# Designing a minibinder against a bacterial sialate O-acetylesterase domain protein

Our target was a bacterial sialate O-acetylesterase domain-containing protein.

Target sequence: MTRRLSTTLLAALLAATSAFAEPAPKDMKLFLLIGQSNMAGRGKVEPQDQEVNPKIFMLTKDLKWVPAKDPLHFDKPVAGVGPGSQFAREISKADPTATIGLIPCAVGGTTLDQWKDDGALYKDAVKRAKEAMKNGKLAGILWHQGEADSAPDKVTSYADRFSSMIGSLRKDLQADKVPVLVGELGRFRPASKAFNDNLPAVVAKVPLCGLVKSDDLMDKGDKLHFDAASARKFGQSYAAEYLKLAKP

Starting minibinder: MPVEVKSVREGDEIQIFEFYKDGKKIGEFRVKRDEDVTVEDVYSFAKKIVKPEDRESVYEQILIYF

Predicted starting complex, target first:
């Protein structure tokens, strides 16, 4: 009587172990997503943002690769649509053979000083990027931040502080030839004007760095965060700039 | 003289929303970094310590941190 029970238990154990053996994607083009709330995304998630492309993956909080869908980030309960998803769709269209890996690292409400290379945000992004690089090569770094740095003294020091952080990041990730894309703040926010006016100087200080314009982008009604449609358009603009910089 | 909102950290785990009127601290709201705190949570506190004329500006400043 006891022999039938042992056989059933063994079969159940084998079935359980096979459920844990999911192969991770390999040879991915990797994109690091860093900055604050508008990189993380605050746009309301719509049905189109839930459509899965089998070539596009995201690195979860637990360092697992899953099919990418919004929200990509997990920084706050309000995480939603940002530029990363549409950016990846455009890269997939430009290179249909590529498998793409997104590395969400942006955290809402953060300053550039909190992103210094001795800080937790920076160290976590490096840790996540190095884990991701076991499954691919870093192909691009996407940055959007500055709403928290729009005061005059923060604007005047931004180019030096940003250049220093990116320099450290490129050293730590062996990424000297990886393009960096920097997006403008929303033009619907008057306090962002001086910051945006300084961005050409910021980008000029960093090798292989492109500026992504925020022309005609709209907020979600709060005068700070992009709506979902604008976040997707911004992703298209990030991709266009990346493709210019990535051309041999 | 509008109320100024600052967000500062105390160690690795505590975020503090500080409120200043005319350079003088008038209150603070303390949260653990891993708590699911919303804009509305911080703003509900802020409404208790700021005058009605400062509320819109205070809300807009709090929002930057989310």
């Amino acid at each position: 009587m006891t022999r039938r029970l042992s056989t059933t238990l063994l079969a159940a154990l084998l079935a359980a172990t096979s459920a844990f053996a999911e192969p991770a994607p390999k040879d991915m083009k990797l994109f690091l997503l860093i900055g604050q709330s508008n990189m993380a995304g605050r746009g309301k998630v719509e049905p189109q943002d839930q459509e899965v492309n089998p070539k596009i993956f995201m690195l979860t909080k637990d360092l697992k690769w899953v099919p990418a869908k919004d929200p990509l980030h997990f920084d706050k309960p309000v995480a939603g649509v940002g530029p990363g998803s549409q950016f990846a769709r455009e890269i997939s269209k430009a290179d249909p053979t590529a498998t793409i890996g997104l590395i969400p690292c942006a955290v809402g409400g953060t300053t550039l000083d909190q992103w210094k290379d001795d800080g937790a945000l920076y160290k976590d992004a490096v840790k996540r990027a190095k884990e991701a690089m076991k499954n691919g090569k870093l192909a691009g770094i996407l940055w959007h931040q500055g709403e928290a740095d729009s005061a005059p003294d923060k604007v005047t020091s931004y180019a030096d502080r940003f250049s220093s952080m990116i320099g450290s990041l490129r050293k730590d990730l062996q990424a000297d030839k990886v393009p960096v894309l920097v997006g403008e703040l929303g033009r619907f926010r008057p306090a962002s004007k001086a910051f945006n006016d300084n961005l050409p100087a910021v980008v000029a200080k960093v090798p292989l760095c492109g500026l992504v314009k925020s022309d005609d982008l709209m907020d979600k009604g709060d005068k700070l965060h992009f709506d979902a449609a604008s976040a997707r358009k911004f992703g298209q603009s990030y991709a266009a700039e990346y493709l210019k910089l990535a051309k041999p | 003289m509008p109320v100024e909102v600052k967000s500062v950290r105390e160690g690795d785990e505590i975020q503090i929303f500080e409120f200043y009127k005319d350079g003088k601290k008038i209150g603070e709201f303390r949260v653990k970094r891993d708590e699911d705190v919303t804009v509305e949570d911080v703003y509900s506190f802020a409404k208790k310590i700021v005058k009605p004329e400062d509320r819109e500006s205070v809300y807009e400043q709090i929002l930057i941190y989310f």

Every structure and outcome here came from computed predictions of the interface, and no affinity was measured.

## The binder's second helix and C-terminus

Let's begin in the binder's second helix, where the first candidate changed Leu63 to Tyr. This was predicted to be advantageous, and it became the best design so far. The starting binder could not be placed reliably on the target, so we had no earlier contacts for comparison. Tyr63 lay against the target's Asp222, Leu224 and His225 and formed a hydrogen bond with Asp222. A ring carrying a hydroxyl was a plausible match for this partly polar, partly greasy loop.

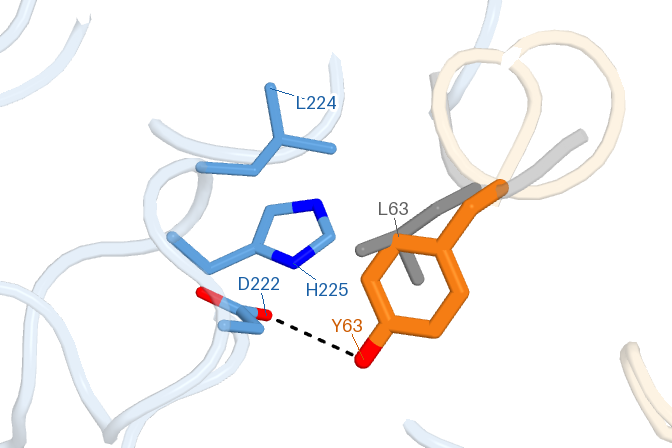
Leu63 to Tyr, with the old side chain in gray, the new one in orange, and the target's Asp222, Leu224 and His225 in blue. Here and below, any dashes link polar atoms that lie close in one sampled model; a bond that most other predictions lack is treated as absent in the text.

Two residues along the binder's helix, the next candidate took Tyr65 to Gly. The replacement was expected to enhance affinity and was carried forward. Tyrosine had rested on the target's Gly109, whereas glycine only brushed Lys76, Gly108 and Gly109. Why might less contact help? A glycine-rich loop leaves its backbone exposed, and removing a bulky ring may have let the helix sit more comfortably against it.

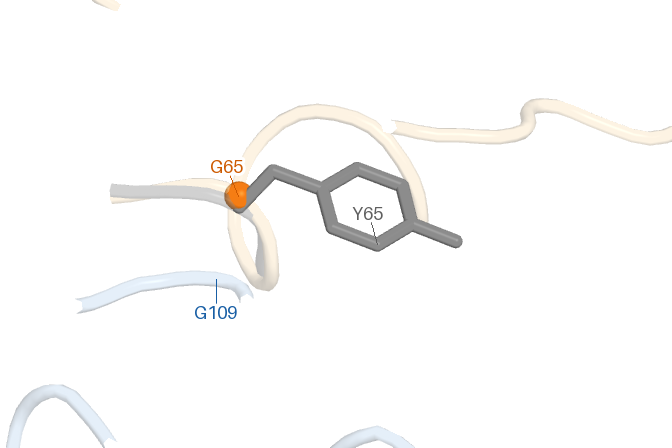
Tyr65 to Gly, beside the target's Gly109.

With Tyr63 and Gly65 in place, the binder's terminal residue went from Phe66 to Tyr. The prediction was for reduced affinity, so phenylalanine stayed. Both residues made a backbone hydrogen bond to the target's Arg42 and leaned on its Lys76. The contacts did not explain the cost of the added hydroxyl.

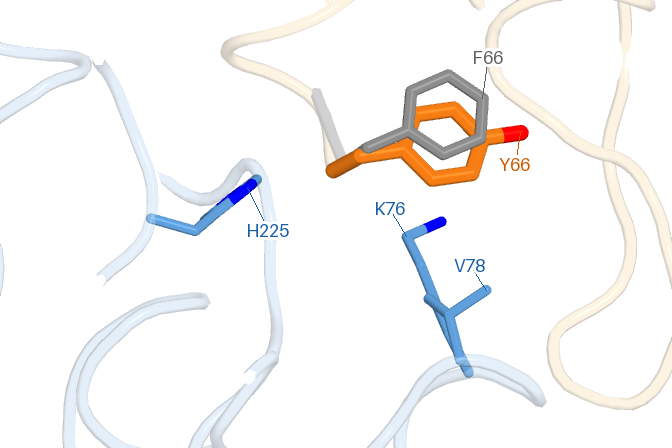
Phe66 to Tyr, with the target's Lys76, Val78 and His225.

What about taking the binder's Gly65 to Ser? That was predicted to be severely damaging. Glycine had skimmed the target around Gly109, but with serine the binder had no dependable placement at all. One reading is that this spot had too little room for even a small side chain.

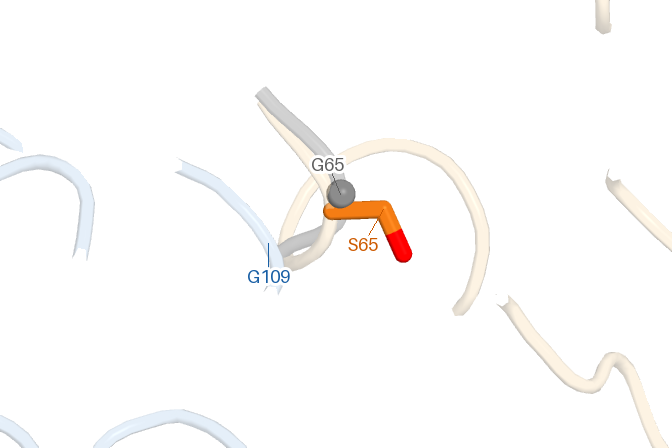
Gly65 to Ser, next to the target's Gly109.

Back at the binder's terminus, another candidate changed Phe66 to Leu, which was expected to reduce affinity sharply. Where phenylalanine had engaged the target's Arg42 and Lys76, the leucine version gave no trustworthy bound arrangement. Taken with the tyrosine result, this suggested that hydrophobicity alone was insufficient, and that a flat, unsubstituted ring best suited the lysine's hydrocarbon stem.

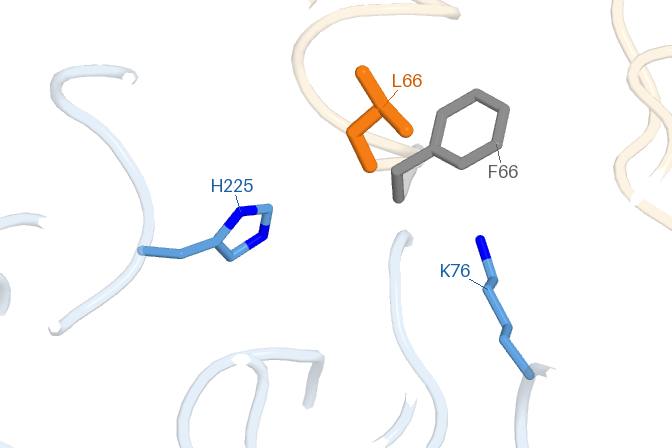
Phe66 to Leu, with the target's Lys76 and His225.

## The first strand and the loop around Arg33

Now let's move to the binder's first strand and the replacement of Ser7 to Tyr. It was predicted to be damaging and was dropped. The backbone hydrogen bond to the target's Gln114 survived, and the new ring reached its Gly109. Elsewhere, binder Ile64 gained contact with target Glu147, while binder Phe66 came away from target Lys76. The larger residue may have shifted the binder enough to trade a useful contact for less useful ones.

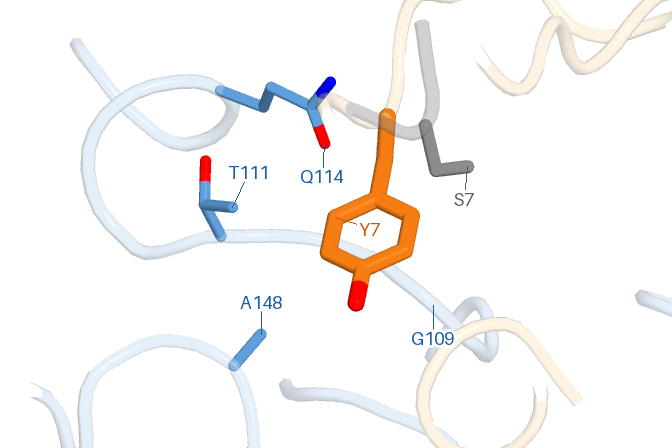
Ser7 to Tyr, among the target's Gly109, Thr111, Gln114 and Ala148.

In a binder loop, the next candidate took Arg33 to Lys. A large loss of affinity was expected. Arginine had lain against the target's Phe74, close to the like charge of its Lys61, and with lysine the complex could no longer be modelled with confidence. Keeping the positive charge was evidently not enough.

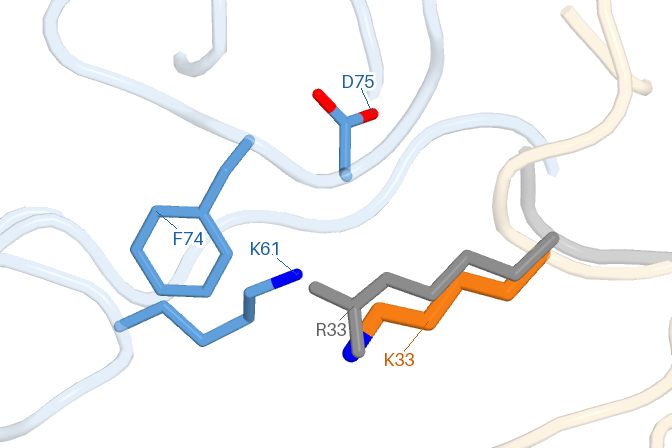
Arg33 to Lys, near the target's Lys61, Phe74 and Asp75.

In the same loop, changing Glu35 to Ala was expected to reduce affinity, leaving the best design so far unchanged. Each side chain merely grazed the target's Pro77, so direct contacts offered no explanation.

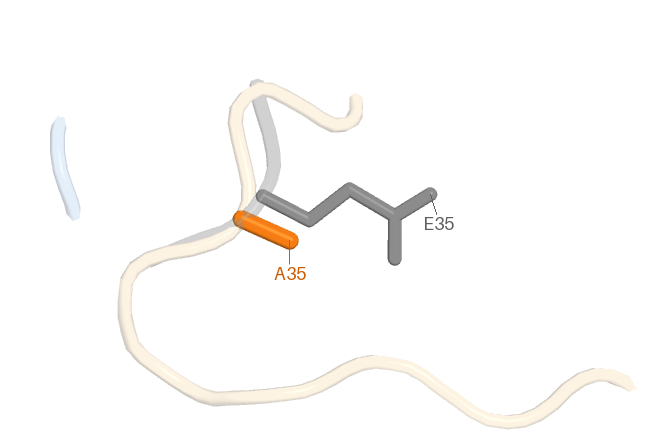
Glu35 to Ala, with no target residue near enough to be drawn.

## The helix against the target's loops

We come back to the binder's second helix, where a candidate changed Tyr63 to Leu. This was predicted to be highly advantageous, and it became the best design so far. Leucine gave up the hydrogen bond to the target's Asp222 but still nestled against Asp222, Leu224 and His225. Its binder neighbor, Ile64, now met the target's Leu224 as well.

Notice that this undid the first replacement, but in a different setting. Tyrosine had been favored at position 63 while position 65 was also tyrosine, and leucine was favored once that position was glycine. Perhaps the trimmed helix could seat itself in a way that suited the smaller residue. The binder now differed from the start only by Gly65, which isolated that replacement's predicted benefit.

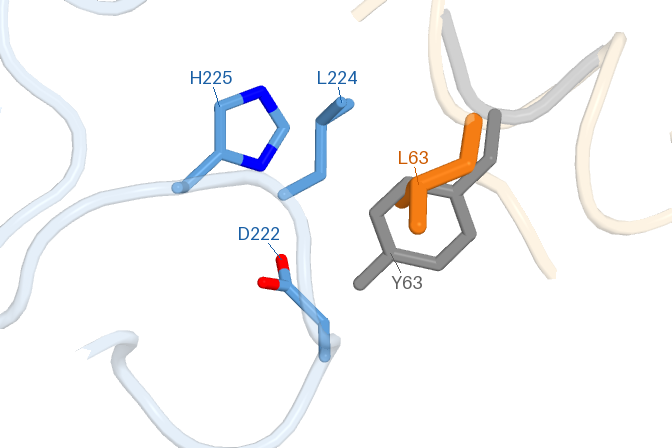
Tyr63 to Leu, against the target's Asp222, Leu224 and His225.

On this Leu63 background, the binder's Gly65 to Asp was expected to reduce affinity greatly. In place of glycine's light touch, aspartate made a salt bridge and a backbone hydrogen bond with the target's Lys76 and pressed against its Gly109. But consider the rest of the interface. Binder Ser7 lost its hydrogen bond to target Gln114, binder Asp34 lost its salt bridge to target Lys61, and binder Asp12 moved away from target Asp124.

Accommodating a side chain here may have displaced the whole binder. That would fit tyrosine, serine and aspartate all falling behind glycine.

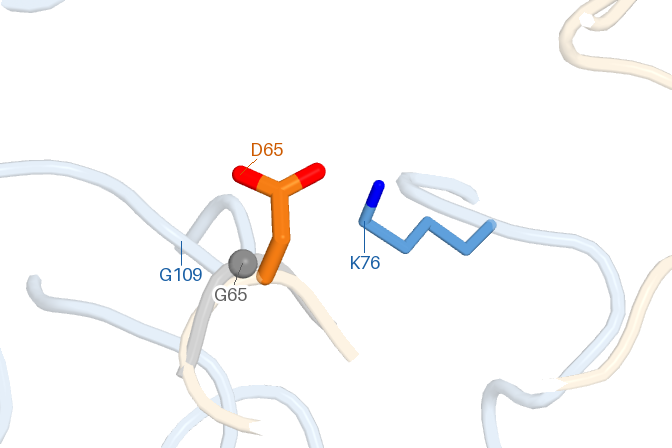
Gly65 to Asp, with the target's Lys76 and Gly109.

## The binder's strands and loops

In the binder's first strand, Val8 to Tyr was predicted to be very damaging. Tyrosine, like valine, made only glancing contact with the target's Gln114. Meanwhile the salt bridge from binder Asp34 to target Lys61 disappeared, and binder Asp12 again drew away from target Asp124. The extra bulk seemed to disturb the fit without adding anything locally.

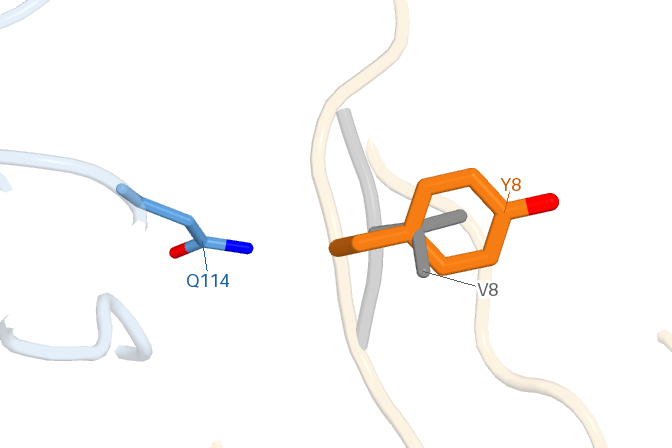
Val8 to Tyr, near the target's Gln114.

The next candidate changed the binder's Glu35 to Leu, and lower affinity was expected. The faint contact with the target's Pro77 remained, while binder Asp12 no longer sat near target Asp124. Neither observation accounted for the result. Since alanine and leucine both fell short, glutamate's charge or polarity may have mattered in this loop.

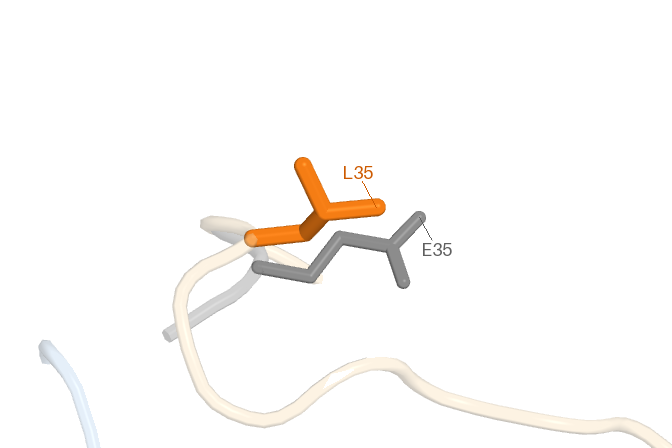
Glu35 to Leu, with no target residue within drawing distance.

Then came the binder's Arg33 to Asn. It was predicted to be tolerated, with essentially no change, and the best design so far kept arginine. Asparagine gave up the contact with the target's Phe74 and avoided the like charge of Lys61, only skimming Asp75, Lys76 and Pro77. The binder's Asp34 salt bridge was lost, as was the closeness of its Asp12 to target Asp124.

Lost attractions and relieved repulsions may have roughly cancelled. So this position did not require a positive charge, though the contacts left open why lysine had fared so poorly on the earlier Tyr63 background.

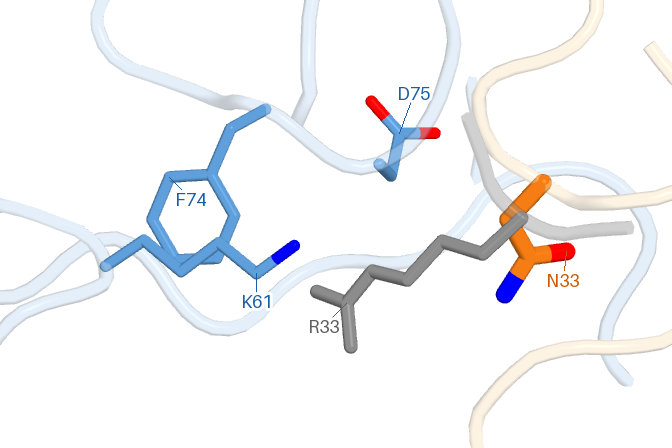
Arg33 to Asn, near the target's Lys61, Phe74 and Asp75.

On the binder's second strand, a candidate took Gln15 to Leu, a replacement expected to reduce affinity substantially. Glutamine had formed a hydrogen bond with the target's Lys76, which leucine's side chain could not do, and little contact remained. Elsewhere, binder Glu60 gained a salt bridge to target Arg189, and binder Gly65 a backbone hydrogen bond to target Lys76. However, the binder's Ser7, Asp12 and Asp34 parted from the target's Gln114, Asp124 and Lys61, respectively. We might infer that the glutamine helped to set the binder's orientation.

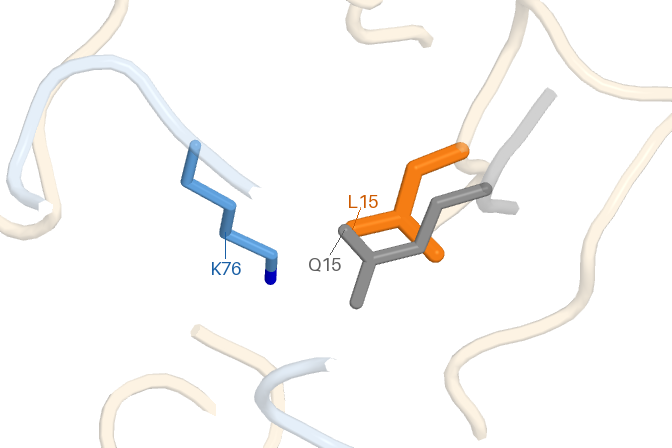
Gln15 to Leu, beside the target's Lys76.

In the loop between those binder strands, a candidate changed Asp12 to Ile. This was expected to enhance affinity, and it was kept. Aspartate had placed its negative charge near the target's Asp124, whereas isoleucine settled against the helical residues Leu121 and Asp124. Binder Arg33 also gained contact with target Asp75. The likely benefit was that a repulsion gave way to nonpolar packing. Earlier candidates had separated the two aspartates without a predicted gain, so the way the repulsion was relieved probably mattered.

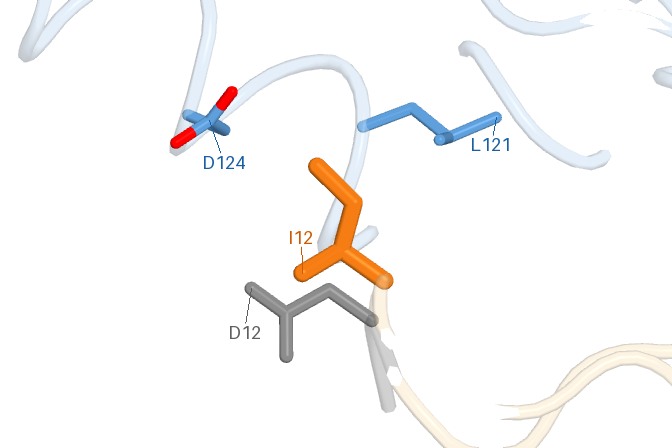
Asp12 to Ile, with the target's Leu121 and Asp124.

## The whole interface

The Ile12 candidate was the best overall. It differed from the start by Asp12 to Ile and Tyr65 to Gly, had a confidently modelled interface, and was expected to have much greater affinity.

Final minibinder: MPVEVKSVREGIEIQIFEFYKDGKKIGEFRVKRDEDVTVEDVYSFAKKIVKPEDRESVYEQILIGF

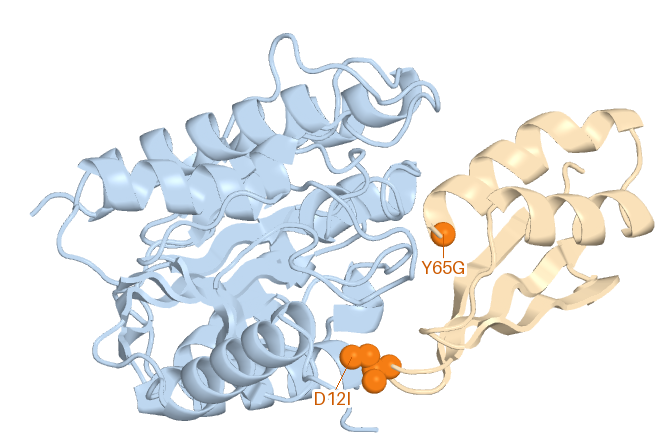
The final complex, with the target in pale blue, the binder in pale orange, and the replacements Asp12 to Ile and Tyr65 to Gly marked by orange spheres.

So what did this target want from a binder? At the C-terminal end, the predictions favored glycine at position 65, facing the target's Gly108 and Gly109. Given that glycine, they preferred Leu63 against the target's Asp222, Leu224 and His225. They also favored the plain aromatic ring of Phe66 on target Lys76, with its backbone bonded to target Arg42.

Elsewhere, they favored nonpolar Ile12 against target Leu121, and Gln15 as a hydrogen-bond partner for target Lys76. Small Ser7, bonded through its backbone to target Gln114, was preferred to tyrosine, and position 33 accepted arginine or asparagine. The modelled interface also included binder Arg9 on target Gln114 and Leu121, binder Asp34 paired with target Lys61, and binder Ile64 on target Ala148 and Leu224, though those positions were never varied.

The predictions argued against a side chain at binder position 65, tyrosine at 7 or 8, leucine at 15, lysine at 33, alanine or leucine at 35, and tyrosine or leucine at 66. Above all, they favored a good fit across the whole interface over an extra hydrogen bond or salt bridge at any single spot.